Q: The target is a ribosomal protein S18 acetylase RimI-like enzyme from Microbacteriaceae: MRIRSGDVSQPAEQQLLRDYFGYRAAAFPQAGGYTVTLPDPSQFDGVRGVFLVVDDDSGVPVGCGGIRMLAPDPARDGGAVRAEVKHVWLDPSTRGRGWAGQLLDALEQSARALGATELVLDTHHTLEAAARLYARTGFVPAEAYNDNPNATRWYRKPLDPPPADQHPDVPGRLEG

The starting design is a nanobody: EVQLVESGGGLVQAGGSLRLSCVASGITDPNAAKAWYRQPPGNERDWVATIDGDDTEYADSVKGRFTVSRDNAKNTLYLQMNSLEPEDTATYYCWDFKEWIWGQGTLVTVSS

The two are predicted to dock like this:
Amino acid sequence: MRIRSGDVSQPAEQQLLRDYFGYRAAAFPQAGGYTVTLPDPSQFDGVRGVFLVVDDDSGVPVGCGGIRMLAPDPARDGGAVRAEVKHVWLDPSTRGRGWAGQLLDALEQSARALGATELVLDTHHTLEAAARLYARTGFVPAEAYNDNPNATRWYRKPLDPPPADQHPDVPGRLEG
Amino acid sequence: EVQLVESGGGLVQAGGSLRLSCVASGITDPNAAKAWYRQPPGNERDWVATIDGDDTEYADSVKGRFTVSRDNAKNTLYLQMNSLEPEDTATYYCWDFKEWIWGQGTLVTVSS
Repeated sequence: MRIRSGDVSQPAEQQLLRDYFGYRAAAFPQAGGYTVTLPDPSQFDGVRGVFLVVDDDSGVPVGCGGIRMLAPDPARDGGAVRAEVKHVWLDPSTRGRGWAGQLLDALEQSARALGATELVLDTHHTLEAAARLYARTGFVPAEAYNDNPNATRWYRKPLDPPPADQHPDVPGRLEG
Repeated sequence: EVQLVESGGGLVQAGGSLRLSCVASGITDPNAAKAWYRQPPGNERDWVATIDGDDTEYADSVKGRFTVSRDNAKNTLYLQMNSLEPEDTATYYCWDFKEWIWGQGTLVTVSS
């Protein structure tokens, strides 16, 4: 299994997103009740967010996920710099391999690199396997941070600061 | 109406053991997945363990020392904590994934 940078406008990534939306729509309790919102490519451009693709051992794309940086919302974020986890999906053939946790770890590392201090996500209460995944990967149930009509449950994960500088503050560390 | 009530916390010396209980009332599905979380003083709430049917999972920091179990006839979730360390000091919370509620918490203090 390999995780790589993706581009939401490319055909393989679009097929993974269609599979994700199909999964969400099929799992939604009311037929036709799930509102599909296509991802804006500018939110996953490597600066405002990233999109990742999971390839299996044969190089076949079998999963995806993204993070996007959220604008500050002091009324809800308590001063955190939030990145939102979006569109996490893996083909059912990959179940039981721990790949979803590895994908979330990679998304977290991407979010940290963009300056996030907290991850957030929304989900639906009927997605029970997803809820257990979020718990075991460090997400905690939280108050709503958005008005997404597809969501009934919200999570957050505080991120530790990056490791301290490997070179402690040593005065005069100059060449010469 | 729906309540989770934790008990069994207290002061214990390092290396000791405690057993926490979480009694659920008013819940709609006694078999729904449940979890233990903990909040160390001055820190965020962290996941500890989940039980779903016969399946259990543990945070790496407690694996091998803590055991989650339940008695559905009593609507009670348990956390057996062995080989306690000062870093285990926290308020421990019970969580029900279906009802989407916390208990009030029970404080565990591990002294060196």

How does it sit?

A: Every structure and binding outcome here is computed rather than measured. Numbering is sequential along each chain, and residues above 112 are the target's. The binder's D52 and E57 form salt bridges with R132 and R136 on a target helix, where W47 and F97 also rest. W95, W100 and W102 surround P141 in the following loop, Y37 meets V140, and E44 pairs with R156.

Q: Binder A33 grazes R132, D52 pairs with it, and F97 lies against A131 and A135. How would you describe the impact of A33P, D52R and F97M on binding?

A: Strongly negative, the predictions say. No reliable pose emerges. Arginine facing R132 may be repelled, but the edits cannot be separated.

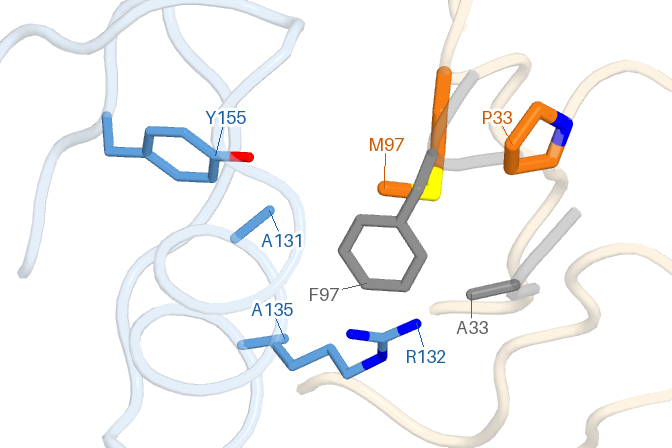
F97M and A33P near A131, R132, A135 and Y155, with old side chains gray, new ones orange and target residues blue. The close-ups each come from a single predicted structure, whose polar contacts are dashed; the text follows the consensus of the predictions, so the two can differ.

Q: Binder K98 only brushes R153. What does K98Y do to complex formation?

A: It is predicted to be heavily disfavoured, with no convincing pose. Losing so faint a contact hardly explains that; perhaps the ring lacks room in this CDR3 loop.

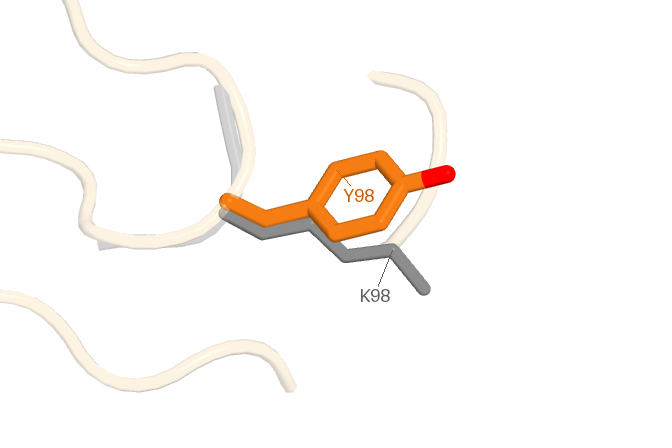
The binder's K98Y edit in close-up.

Q: D52Y replaces the aspartate paired with R132. Is this design a weaker or stronger partner?

A: Stronger, it appears from the modelling, and it becomes the current lead. Y52 loses the salt bridge but stays against R132, possibly because an aromatic ring suits arginine's flat, charged end.

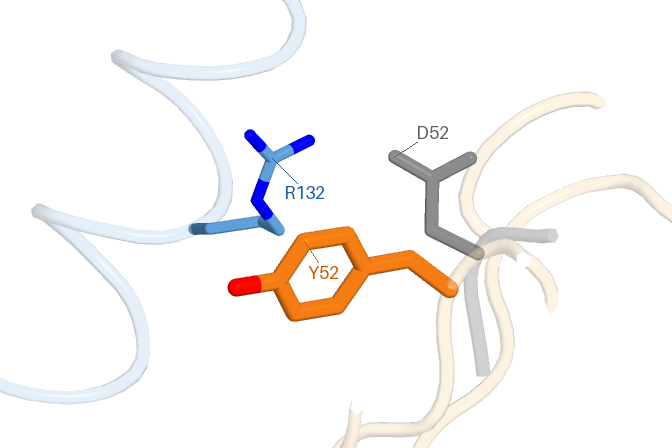
D52Y beside target R132.

Q: Now Y52 rests on R132, F97 touches A131, and K98 has a backbone hydrogen bond to R153. What is the impact of Y52D, F97V and K98Y?

A: Very positive for predicted binding, making this the current lead. D52 regains its salt bridge, and V97 covers A131 and A135. Y98 keeps the backbone bond, lies against E128 and R132, and hydrogen-bonds to R132. Elsewhere, Y37 and R45 gain hydrogen bonds to F139 and R156, E44 shifts its packing from P158 to R156, and W47 stops leaning on A135.

Only F97V separates this design from K98Y alone, so the smaller valine plausibly lets the tyrosine settle against the helix.

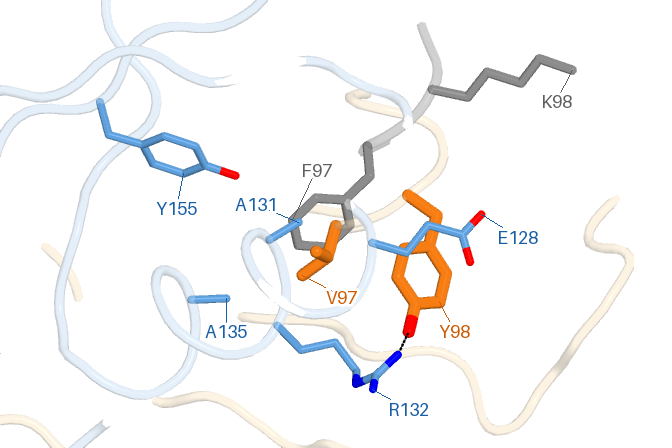
F97V and K98Y with target E128, A131, R132, A135 and Y155.

Q: T50 touches A135 and R136 and hydrogen-bonds to the A135 backbone, D52 pairs with R132, and E99 skims R153. How do T50S, D52G and E99D affect complex formation?

A: It is predicted to be sharply disfavoured, and the binder finds no clear placement. Glycine cannot make the salt bridge and serine lacks threonine's methyl group; either loss could matter.

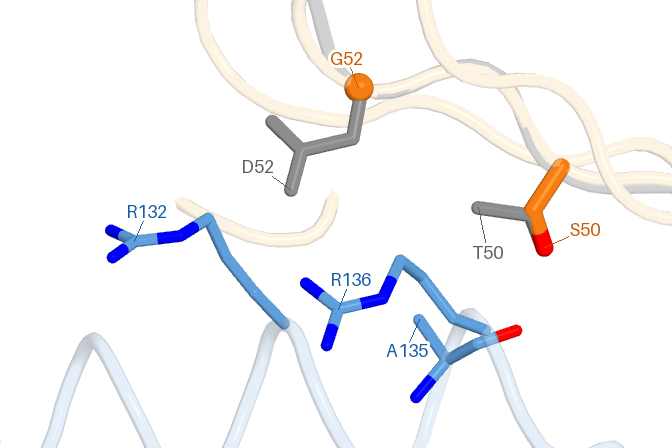
T50S and D52G overlaid on the earlier pose, near target R132, A135 and R136.

Q: W95 sits against P141, while Y98 engages E128, R132 and R153. Do W95N and Y98F make a weaker or stronger partner?

A: Much weaker, by prediction, without a dependable pose. Asparagine removes a broad ring from the proline, and phenylalanine lacks the hydroxyl that probably bonds to R132.

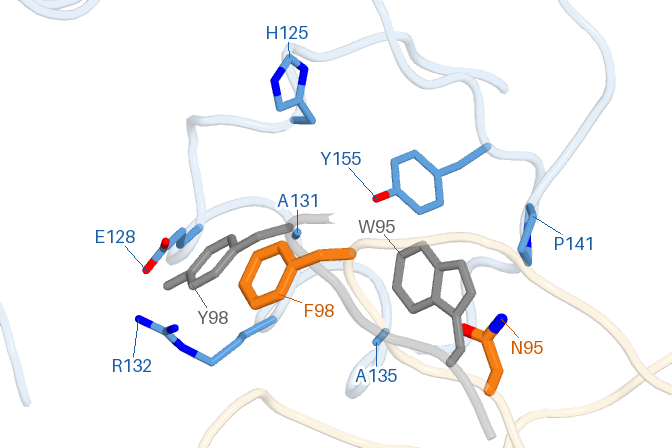
W95N and Y98F with target residues including E128, R132 and P141.

Q: A33 now contacts R132, T50 meets A135 and R136, and V97 covers A131 and A135. What impact do A33V, T50I and V97I have?

A: A large negative one is expected, and the pose is uncertain. Each edit adds bulk, which may crowd the helix, and isoleucine cannot supply threonine's hydrogen bond.

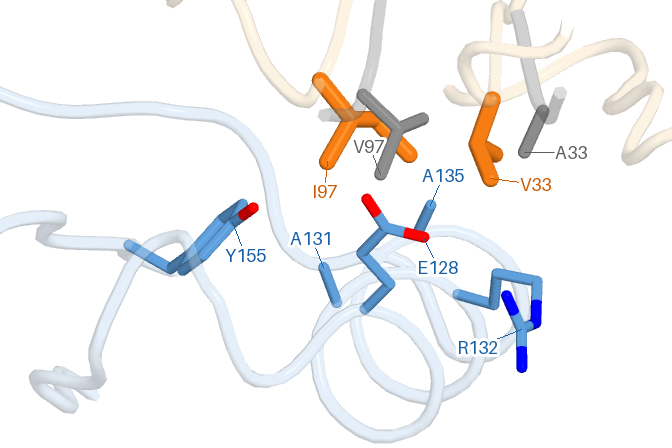
V97I and A33V near target A131, R132 and A135.

Q: E57 leans on R136, and W100 on P141, R153 and Y155. What is predicted for complex formation with E57R and W100G?

A: It is strongly disfavoured in the predictions, with no settled arrangement. Glycine removes a ring spanning loop and strand, while arginine may repel R136.

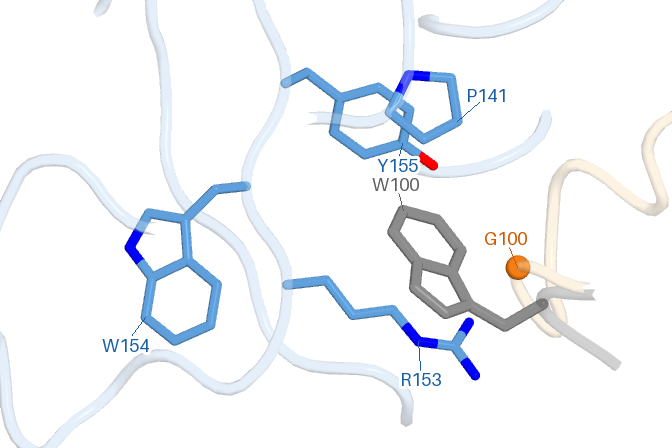
W100G overlaid on the earlier pose, near target P141, R153, W154 and Y155.

Q: T50 bonds to the A135 backbone, and D52 and Y98 both hold R132. Is the T50I, D52T and Y98T design weaker or stronger?

A: Far weaker, as modelled, and no trustworthy pose results. The likely cost is giving up a hydrogen bond, a charge pair and a ring along one helix.

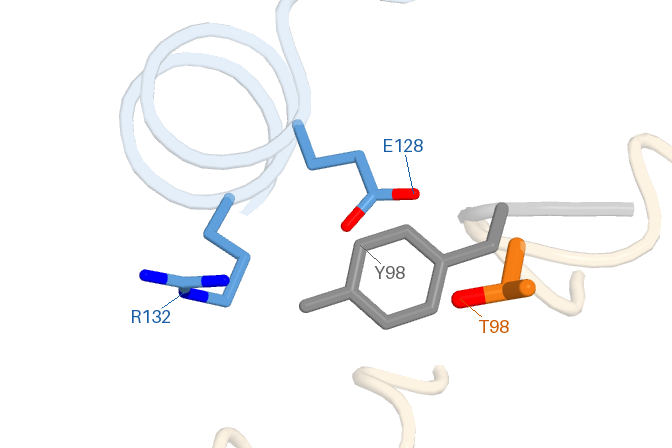
Y98T overlaid on the earlier pose, near target E128 and R132.

Q: W95 and W100 both contact P141, with W100 also reaching R153 and Y155. How would you describe the impact of W95K and W100E?

A: Severely negative for computed binding, leaving no credible pose. Proline fits well against aromatic faces, which flexible, charged side chains probably cannot replace.

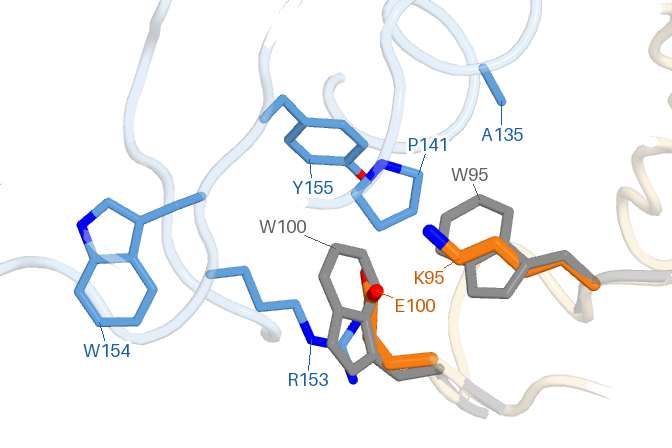
W95K and W100E overlaid on the earlier pose, near target P141, R153 and Y155.

Q: E57 rests against R136, and E99 hardly reaches R153. How do E57S and E99R affect complex formation?

A: It is predicted to be favoured, and both edits join the current lead. S57 hydrogen-bonds to the R136 backbone, while R99 still only grazes R153. A short hydroxyl side chain may suit that backbone, though neither edit is tested alone.

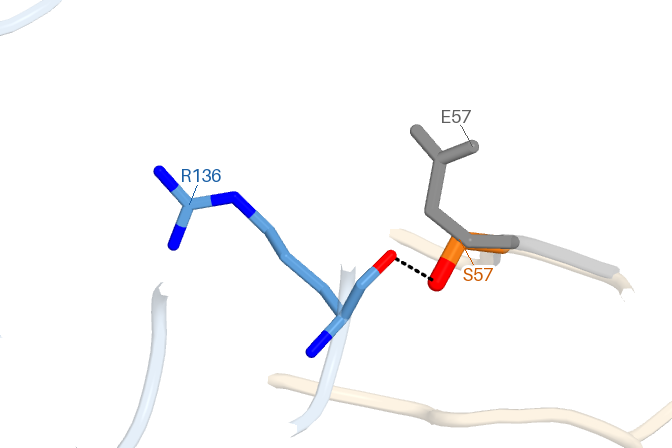
E57S beside target R136.

Q: D52 still forms its salt bridge with R132. Does D52T alone give a weaker or stronger partner?

A: Much weaker, the modelling suggests, with no reliable placement. Threonine offers arginine neither aspartate's charge nor the ring that tyrosine offers in the earlier design, which may explain it.

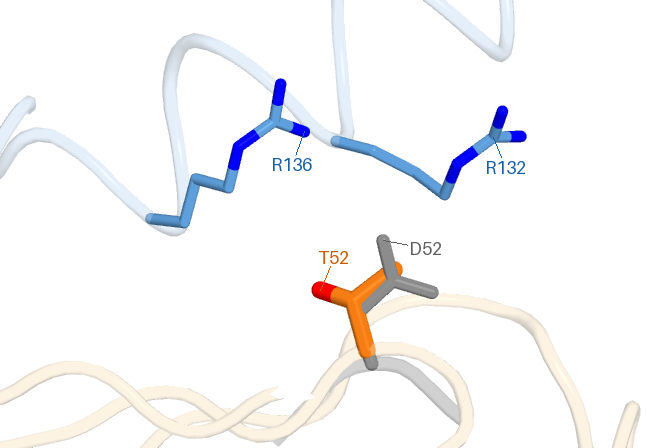
D52T overlaid on the earlier pose, near target R132 and R136.

Q: V97 covers A131 and A135, Y98 engages E128, R132 and R153, and R99 brushes R153. What is the impact of V97L, Y98Q and R99K?

A: Markedly negative for predicted binding. L97 keeps both alanines and adds R132, but Q98 merely skims R153 and K99 makes no lasting contact. Losing the tyrosine's interactions seems the likeliest cause.

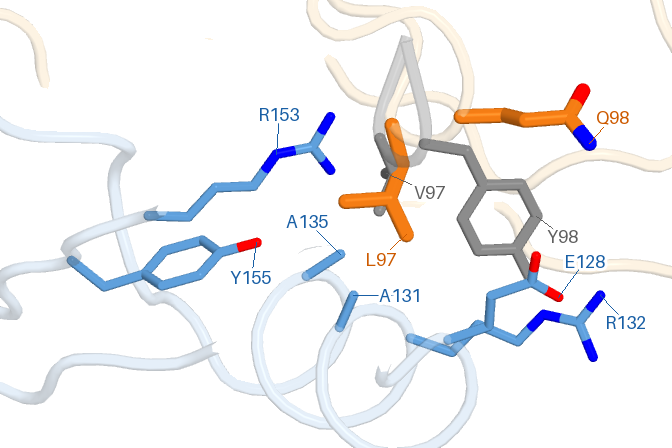
V97L and Y98Q with target E128, A131, R132, A135 and R153.

Q: D52 pairs with R132, and Y98 hydrogen-bonds to it. What happens to complex formation with D52Q and Y98F?

A: It is predicted to be greatly disfavoured, and the pose is unresolved. R132 loses both an opposing charge and a hydroxyl partner, which may loosen the hold on the helix.

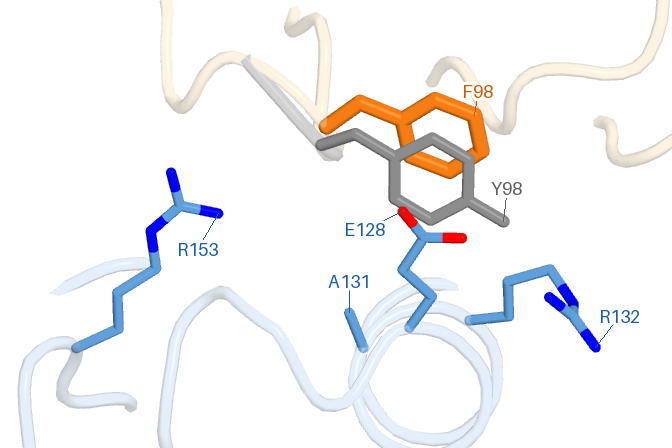
Y98F overlaid on the earlier pose, near target E128, A131, R132 and R153.

Q: A33 and Y98 contact R132, and V97 lies on A131 and A135. Do A33P, V97F and Y98K make a weaker or stronger partner?

A: Far weaker, by prediction. P33 touches R132 and A135, and N31 gains a backbone hydrogen bond to R132. F97 meets A135 and Y155 but leaves A131, while K98 has no stable contact. The new contacts apparently cannot make up for the valine and tyrosine pairing.

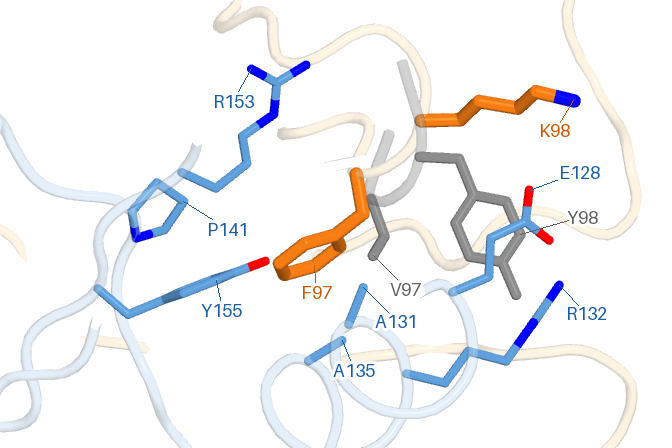
V97F and Y98K with target residues including A131, R132, A135 and Y155.

Q: What is the impact of D52Q alone, replacing the aspartate that pairs with R132?

A: Strongly negative, as computed, with no convincing pose. Glutamine is longer and neutral, so polarity alone seems insufficient. This edit could account for the earlier result with Y98F, leaving the value of the tyrosine's hydroxyl unknown.

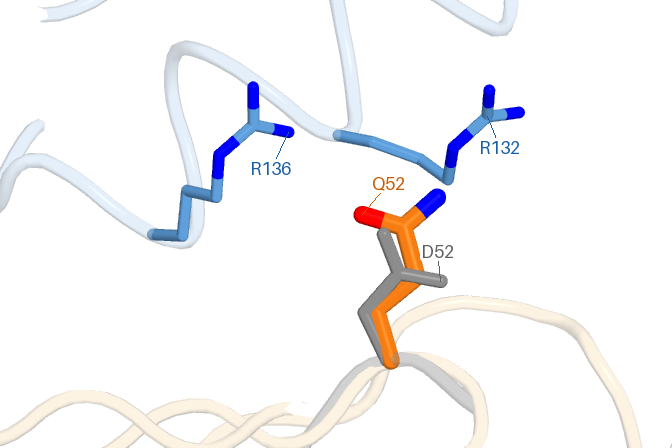
D52Q overlaid on the earlier pose, near target R132 and R136.

Q: Which design is best overall?

A: The one carrying E57S, F97V, K98Y and E99R, which has a confidently modelled interface and is predicted to be far better than the start: EVQLVESGGGLVQAGGSLRLSCVASGITDPNAAKAWYRQPPGNERDWVATIDGDDTSYADSVKGRFTVSRDNAKNTLYLQMNSLEPEDTATYYCWDVYRWIWGQGTLVTVSS

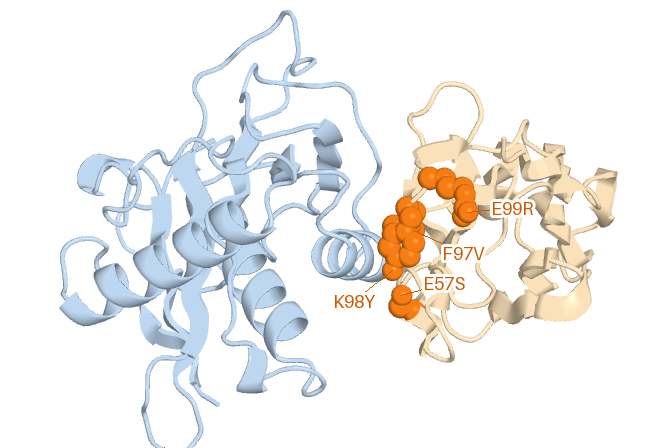
The final complex, with the target pale blue, the binder pale orange and side chains that differ from the start as orange spheres.

Q: What does this target want from a binder?

A: The predictions favour surrounding target R132 with aspartate at binder position 52 and tyrosine at 98, alongside a compact valine at 97 over A131 and A135. Tyrosine at 52 also suits the starting design. Small hydroxyl side chains at 50 and 57 reach the helix backbone, tryptophans at 95, 100 and 102 enclose P141, and framework residues Y37, E44, R45 and W47 add polar contacts.

They disfavour threonine or glutamine at 52, and Y98 beside a bulky F97. Less certainly, since those edits come in groups, they argue against enlarging 33 and 50, replacing Y98, W95 or W100, or placing arginine at 52 or 57 opposite the target's own arginines.